Biochemist: The target is the transcription regulator PadR N-terminal domain-containing protein from Thermoplasmatales.

Target sequence: MRNELILKGTINLLILTQISKKPMYGYAIEKEINSMINTPLPTGTIYTLLHNLENRNFIKFTVKKNNNGRISKIYEITPDGKKFLKFHLEPLNTVSMIIKYLISEIPKIT

Starting minibinder: SRRRRRYRRVAAAYFEFFSRNLSPEELAIALVAIYFLSEAEDERIFEFWVSQLDEIAEEAEEERRRR

Modelled complex:
Amino acid sequence: MRNELILKGTINLLILTQISKKPMYGYAIEKEINSMINTPLPTGTIYTLLHNLENRNFIKFTVKKNNNGRISKIYEITPDGKKFLKFHLEPLNTVSMIIKYLISEIPKIT
Amino acid sequence: SRRRRRYRRVAAAYFEFFSRNLSPEELAIALVAIYFLSEAEDERIFEFWVSQLDEIAEEAEEERRRR
């Protein structure tokens, strides 16, 4: 099953979009992304994506100590991450219009 | 521009490879990534999508060897 691998690139855009709204814990990001896609990603996939995004300086994290003494990372988007995300708006608009048109027209074929 | 043309040439190479090595469903999804690569505004965006497409290409080659 390769659909999760093929989707990983665009899932990075979903992650950046979610974090751009507010800083988020990794577990919250994982839950949000899995709820947005029909097929849950393999365990650890989201954390691998977060690691790579951080290495590219698209996100950063701060460390927080929880009530039980555990350490959690809170992620937030960087200016570079916002710039990266914004670059995709025009291509996304183009793809979206083409897909929307196809979805409306294909059922009409008799 | 010369950079934009290079990106589109690279995108075409991925399309040719994937059209031979992915199922129609898989190809439809990968086309979005190929398109983002072809429209990359700078090298940083281009390199990101190259890295993603290379992972897909590597998996496709591995699956081909198993079949």

Structural biologist: All structures and outcomes here are computed, with effects on binding inferred from predicted complexes rather than measured.

Biochemist: What happens to the binder with isoleucine in place of Val32 and glycine in place of Glu41?

Structural biologist: The calculation has no real preference, so the starting design remains the parent. In helix 2, Ile32 grazes the target's Thr10, where valine had no lasting contact. In the following loop, glycine gives up glutamate's contact with the target's Phe87. These changes may be minor or may cancel.

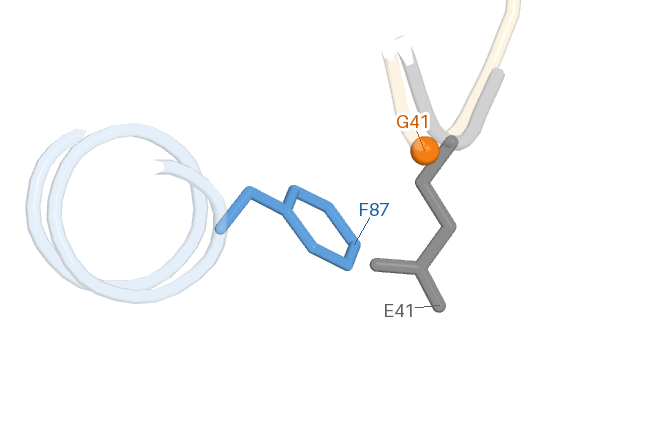
Glycine in place of Glu41 near the target's Phe87, with the old side chain gray, the new residue orange and target residues blue. In every panel, a dashed line is a polar contact in that particular model; the text goes by what most predictions agree on, which may be fewer bonds.

Biochemist: And arginine in place of Glu41?

Structural biologist: This mutant comes out about level with the parent, which stays. Arginine trades the contact with the target's Phe87 for a salt bridge to its Glu90. The charges suit each other, but an exposed ion pair competes with water and may add little.

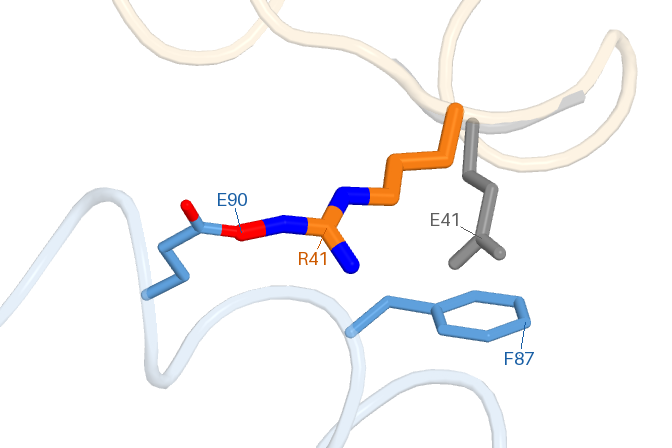
Arginine in place of Glu41, with the target's Phe87 and Glu90.

Biochemist: What about leucine in place of Phe36, with proline in place of Glu41?

Structural biologist: The calculation favors this mutant, and it becomes the parent. Leu36, in helix 2, keeps phenylalanine's contacts with the target's His88, Pro91 and Leu92 but no longer reaches its Leu13. Pro41 rests against the target's Phe87, as glutamate did. Leucine may fit more comfortably, and proline may stiffen the loop while offering the aromatic ring a nonpolar partner, but neither edit can be credited alone.

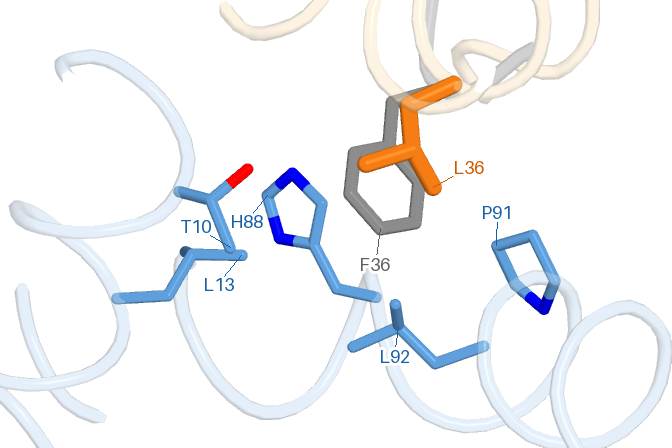
Leucine in place of Phe36, with the target's Thr10, Leu13, His88, Pro91 and Leu92.

Biochemist: In helix 3, how about phenylalanine in place of Trp49 and histidine in place of Gln52?

Structural biologist: The pair is strongly disfavored and is dropped. In the parent, Trp49 lies against the target's Gly9, Thr10 and His88 and hydrogen-bonds to that histidine, while Gln52 also covers Gly9. The mutant cannot be placed reliably on the target. Phenylalanine is smaller and lacks tryptophan's ring NH, a plausible cause, though the histidine could also contribute.

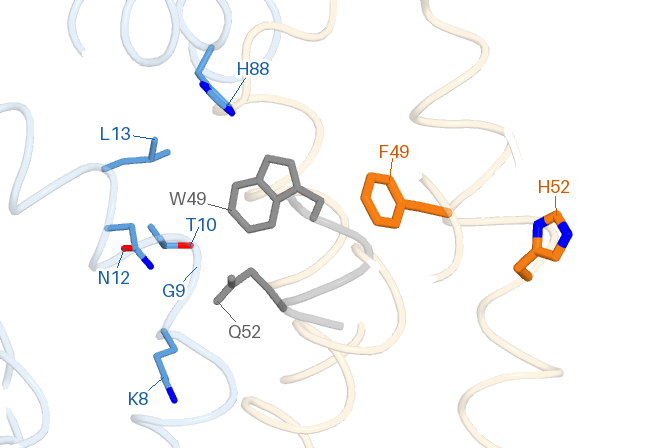
Phenylalanine in place of Trp49 and histidine in place of Gln52, overlaid on the parent's pose near the target's Gly9, Thr10 and His88.

Biochemist: Suppose we have arginine in place of Glu26 and proline in place of Glu47.

Structural biologist: The calculation heavily disfavors that, so the parent stands. Arg26, in helix 2, preserves glutamate's contacts with the target's Met1 and Ile6, including a hydrogen bond to the Met1 backbone. Pro47 loses a faint contact with the target's Arg56. Elsewhere, the binder's Leu36 leaves the target's His88, and the binder's Arg44 loses the target's Phe58 and Arg56 backbone while nearing its like-charged Lys83. Proline may distort helix 3, although the edits are not separated.

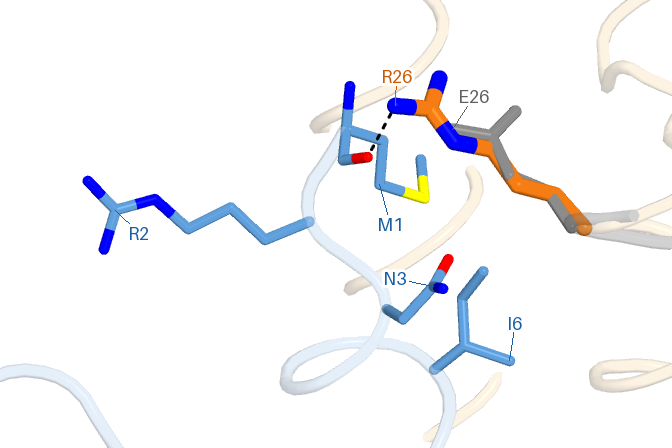
Arginine in place of Glu26, with the target's Met1, Arg2, Asn3 and Ile6.

Biochemist: What does aspartate in place of Glu47 do?

Structural biologist: It is neither favored nor disfavored, and is not kept. The shorter acid loses glutamate's marginal contact with the target's Arg56, which apparently matters little.

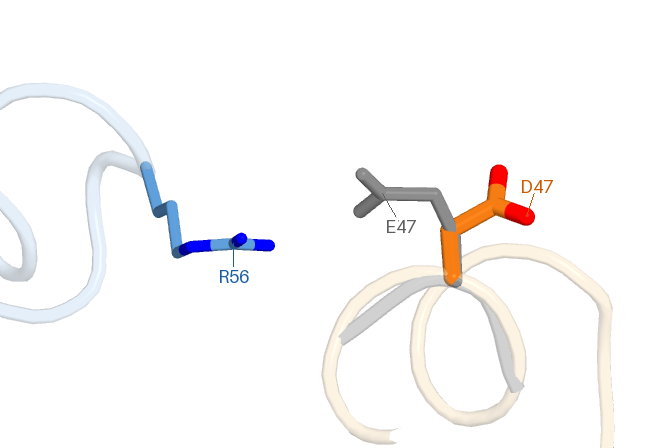
Aspartate in place of Glu47, with the target's Arg56.

Biochemist: And leucine in place of Phe48?

Structural biologist: That edit is sharply disfavored, and phenylalanine stays. Its ring projects from helix 3 to meet the target's Gly9, Asn12, Arg56 and Phe84. With leucine, the prediction finds no trustworthy arrangement of the complex. Hydrophobicity alone seems insufficient here: a broad, flat ring can probably span these residues as a smaller, branched side chain cannot.

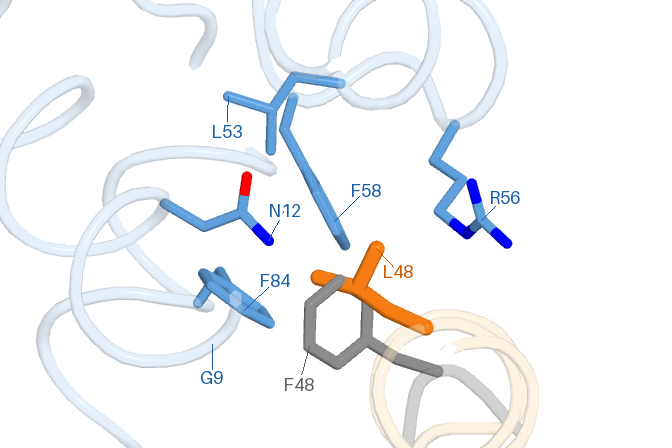
Leucine in place of Phe48, with the target's Gly9, Asn12, Leu53, Arg56, Phe58 and Phe84.

Biochemist: How does arginine in place of Tyr35 fare?

Structural biologist: It is disfavored by a wide margin and discarded. From helix 2, tyrosine covers the target's Pro91 and Val95. Arginine retains only Val95, and the neighboring binder residue Leu36 loses the target's His88. A flexible, charged side chain is probably a poor substitute for a ring on this nonpolar patch.

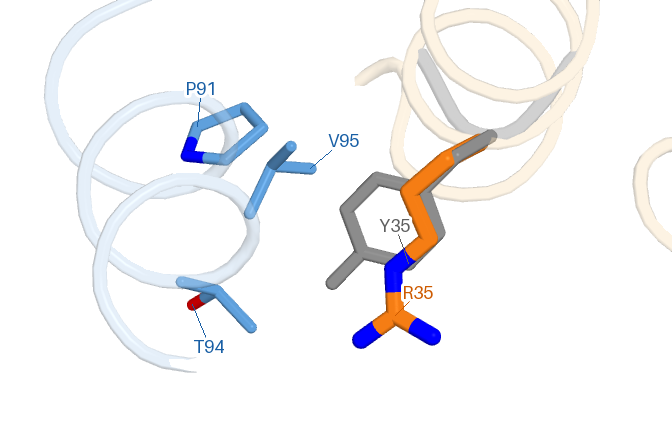
Arginine in place of Tyr35, with the target's Pro91, Thr94 and Val95.

Biochemist: What about tyrosine in place of Glu47?

Structural biologist: The calculation is indifferent, so the parent is unchanged. Glutamate brushes the target's Arg56, whereas tyrosine finds no consistent partner. The extra aromatic surface seems to go unused.

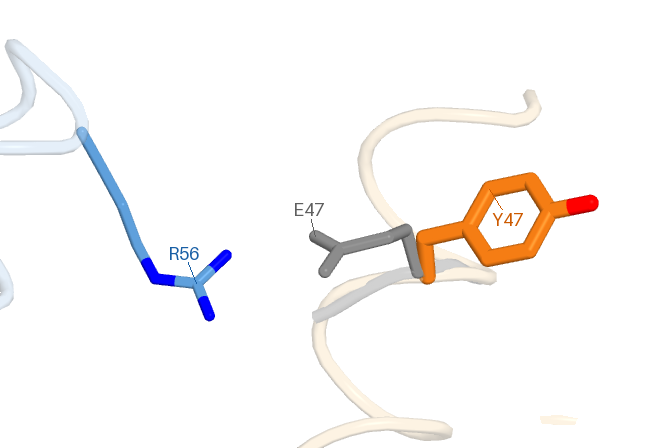
Tyrosine in place of Glu47, with the target's Arg56.

Biochemist: And serine in place of Glu47?

Structural biologist: There is no appreciable change, and glutamate stays. Serine skims the target's Arg56 much as glutamate does. With aspartate and tyrosine also tolerated, neither charge nor size appears important at this peripheral position.

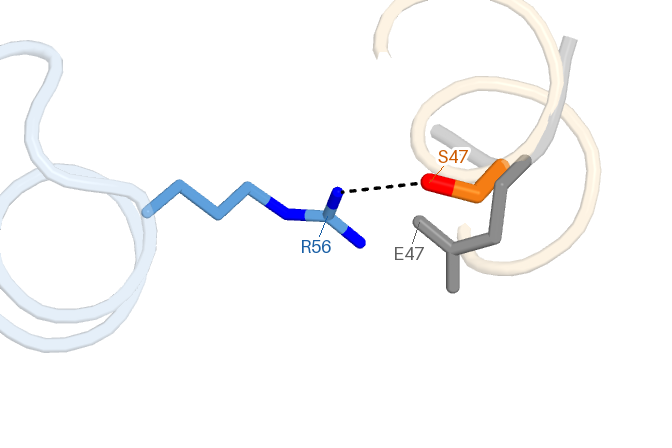
Serine in place of Glu47, with the target's Arg56.

Biochemist: What comes of threonine in place of Ile45?

Structural biologist: This edit is favored, giving a new parent. Isoleucine, early in helix 3, touches the target's Phe84, Phe87 and His88, while threonine keeps only Phe84. The contacts alone do not explain the gain. Threonine has a similar branched shape but is smaller and more polar, so it might ease crowding beside those rings.

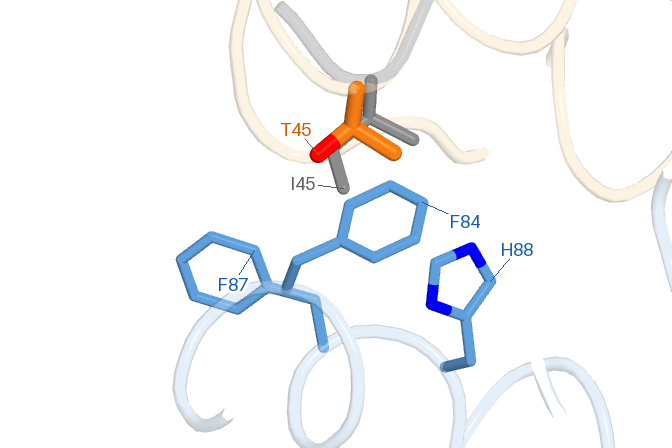
Threonine in place of Ile45, with the target's Phe84, Phe87 and His88.

Biochemist: And threonine in place of Leu22, in the loop before helix 2?

Structural biologist: The calculation disfavors it, so leucine is retained. Leucine nestles against the target's Met1, which threonine hardly reaches. The binder's Glu59 also loses Met1, and its Phe48 loses the target's Gly9. A longer nonpolar side chain probably holds the methionine better, which may steady the wider interface.

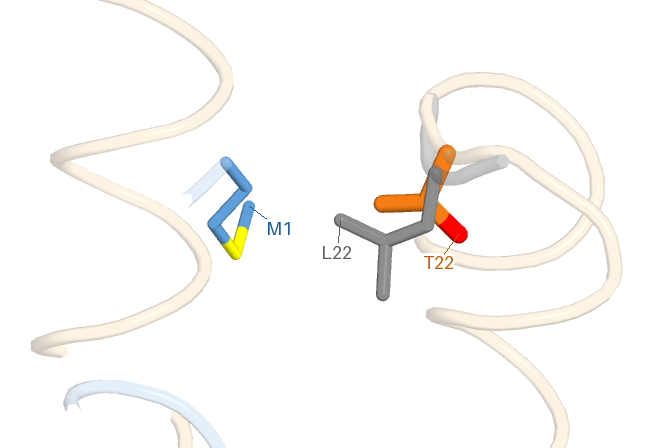
Threonine in place of Leu22, with the target's Met1.

Biochemist: What about glutamate in place of Arg44 together with glycine in place of Phe48?

Structural biologist: The mutant is strongly disfavored and set aside, and its position on the target is uncertain. In the parent, Arg44 of helix 3 forms a salt bridge with the target's Asp80, touches its Phe58 and hydrogen-bonds to its Arg56 backbone. Glutamate could repel Asp80, while glycine removes the ring that meets the target's Gly9, Asn12, Arg56 and Phe84. Given the leucine result at position 48, losing that ring may be enough, but the edits' shares are unknown.

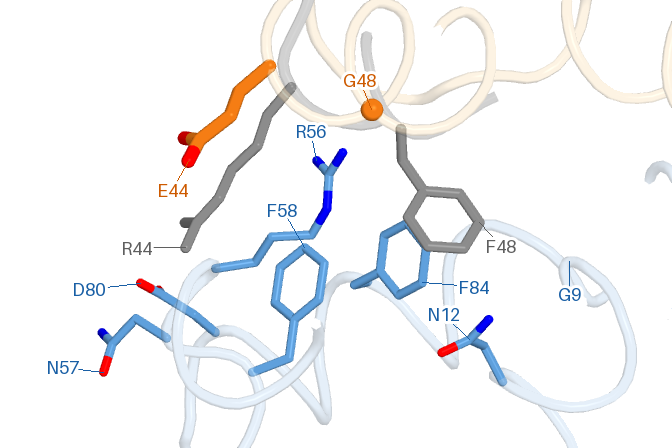
Glutamate in place of Arg44 and glycine in place of Phe48, overlaid on the parent's pose near the target's Asn12, Arg56, Phe58, Asp80 and Phe84.

Biochemist: In helix 2, how does leucine in place of Ile29 do?

Structural biologist: It is favored by the calculation and carried forward as the parent. Leucine keeps the contacts with the target's Asn3 and Leu7 but loses its Ile6, and the binder's Ile56 loses the target's Leu5. Those losses offer no explanation. Leucine generally suits helices better than isoleucine, and its different branching may fit this spot more easily.

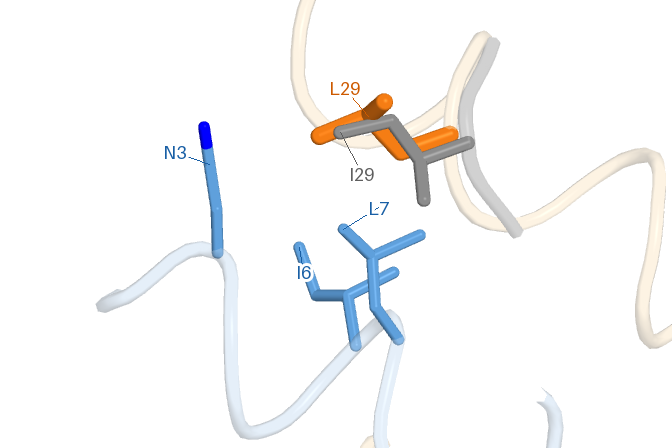
Leucine in place of Ile29, with the target's Asn3, Ile6 and Leu7.

Biochemist: Then histidine in place of Leu29?

Structural biologist: That is heavily disfavored, and leucine stays. Histidine still touches the target's Leu7 but loses its Asn3. A rigid, polar ring probably suits this largely hydrophobic spot less well than either leucine or isoleucine.

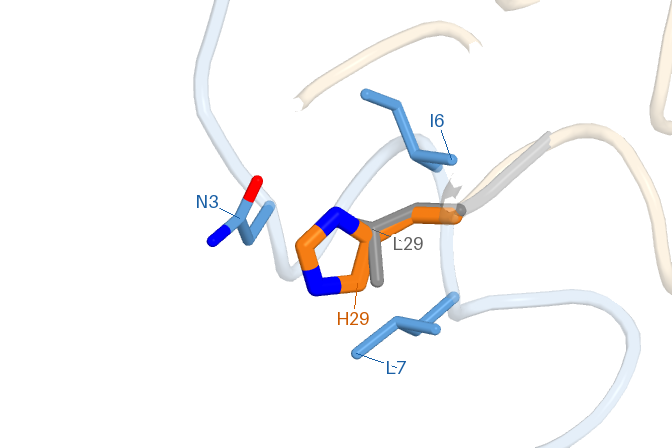
Histidine in place of Leu29, with the target's Asn3, Ile6 and Leu7.

Biochemist: What about asparagine in place of Val32?

Structural biologist: The calculation disfavors this mutant, so the parent holds. Valine only grazes the target's Val95, whereas asparagine makes a hydrogen bond to its Thr10. That bond may not repay the cost of stripping water from an amide, and asparagine is a poor helix former. Isoleucine, tolerated earlier alongside another edit, keeps the position nonpolar.

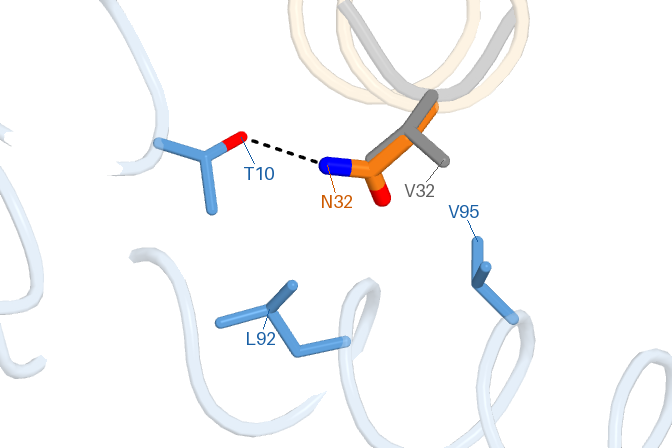
Asparagine in place of Val32, with the target's Thr10, Leu92 and Val95.

Biochemist: And valine in place of Ile56, in helix 3?

Structural biologist: The two come out roughly even, and isoleucine stays. Valine maintains the contacts with the target's Met1 and Ile6 and adds its Leu5. Either branched hydrophobic residue appears adequate.

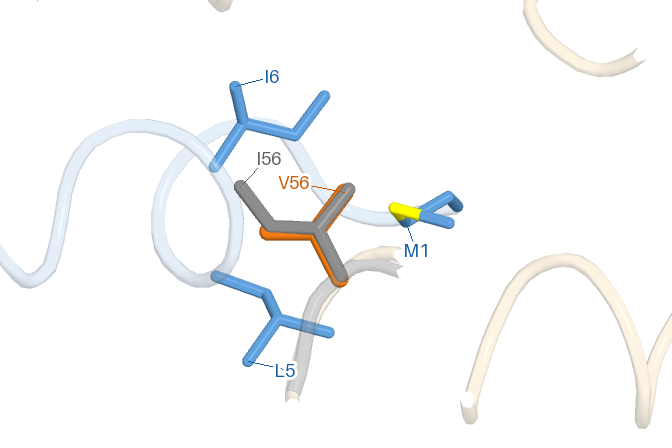
Valine in place of Ile56, with the target's Met1, Leu5 and Ile6.

Biochemist: What if valine in place of Ile56 comes with serine in place of Glu59?

Structural biologist: That combination is disfavored and is not adopted. Val56 touches the target's Leu5 and Ile6 but not its Met1. Glu59, further along helix 3, lies against Met1 and Leu5, whereas serine hydrogen-bonds to the target's Arg2. The binder's Glu26 and Glu63 exchange hydrogen bonds to the Met1 backbone for salt bridges with Arg2. Its Glu25 gains a hydrogen bond to the target's Asn3, and its Leu29 loses the target's Leu7. Since valine alone is neutral, serine is implicated, at least in this pairing. The new polar contacts apparently cannot replace the hold on Met1.

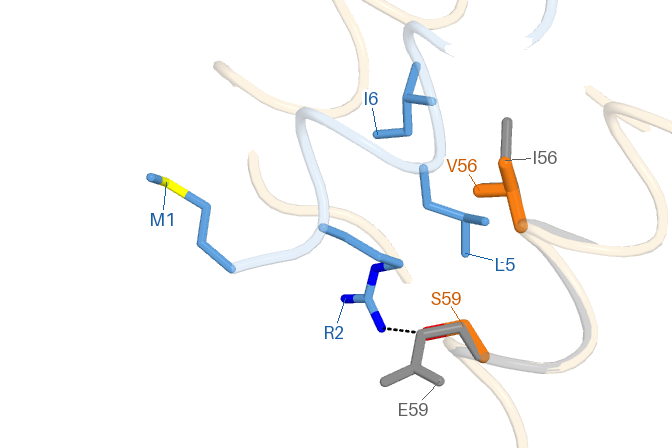
Valine in place of Ile56 and serine in place of Glu59, with the target's Met1, Arg2, Leu5 and Ile6.

Biochemist: And isoleucine in place of Arg44?

Structural biologist: The calculation favors neither, leaving the parent as it is. Isoleucine keeps the contact with the target's Phe58 but gives up the salt bridge to its Asp80 and the hydrogen bond to its Arg56 backbone. Those polar interactions seem dispensable, at least with a nonpolar replacement.

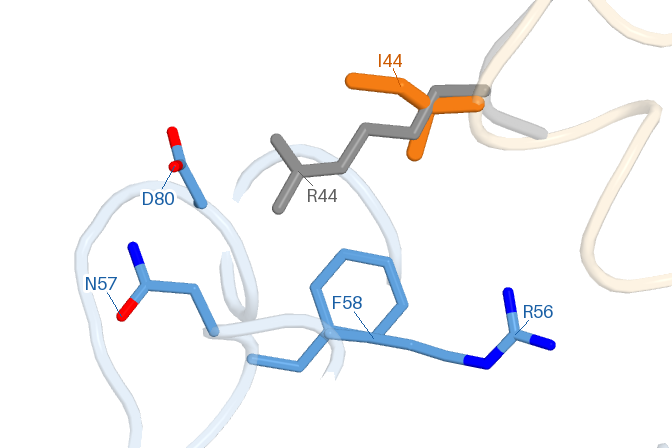
Isoleucine in place of Arg44, with the target's Arg56, Asn57, Phe58 and Asp80.

Biochemist: Which design is best overall?

Structural biologist: The one with leucine in place of Ile29, leucine in place of Phe36, proline in place of Glu41 and threonine in place of Ile45. It is strongly favored over the start, and its interface is predicted with confidence.

Final sequence: SRRRRRYRRVAAAYFEFFSRNLSPEELALALVAIYLLSEAPDERTFEFWVSQLDEIAEEAEEERRRR

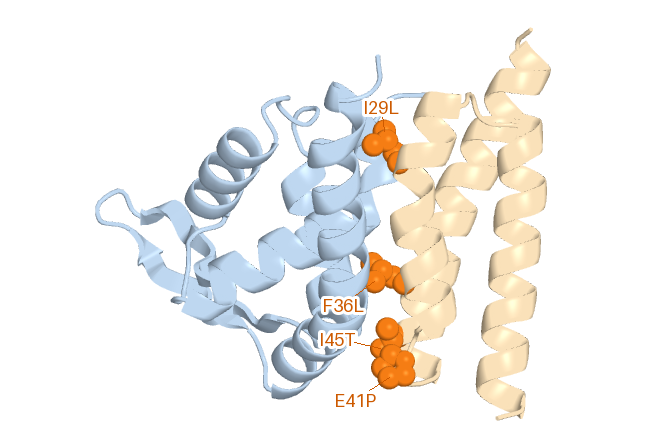
The final complex, with the target pale blue, the binder pale orange and side chains that differ from the start as orange spheres.

Biochemist: So what does this target want from a binder?

Structural biologist: The predictions favor aromatic rings at the heart of the interface: the binder's Phe48 against the target's Gly9, Asn12, Arg56 and Phe84, and its Tyr35 over the target's Pro91 and Val95. They also support keeping the binder's Trp49 and Gln52 over the target's Gly9, though these are only changed together.

Around that core, they favor leucine at binder position 29 against the target's Leu7, threonine at 45 beside its Phe84, and Leu36 with Pro41 as a pair. The target's Met1 appears best held by the binder's Leu22 and Glu59, with isoleucine or valine at 56. Binder positions 44 and 47 allow more freedom.

They argue against shrinking the aromatic anchors, against polar replacements at binder positions 22, 29, 32 and 35, and tentatively against proline within helix 3. Added hydrogen bonds or salt bridges bring no predicted advantage in these mutants, and a well-fitting side chain seems to matter more than additional contacts.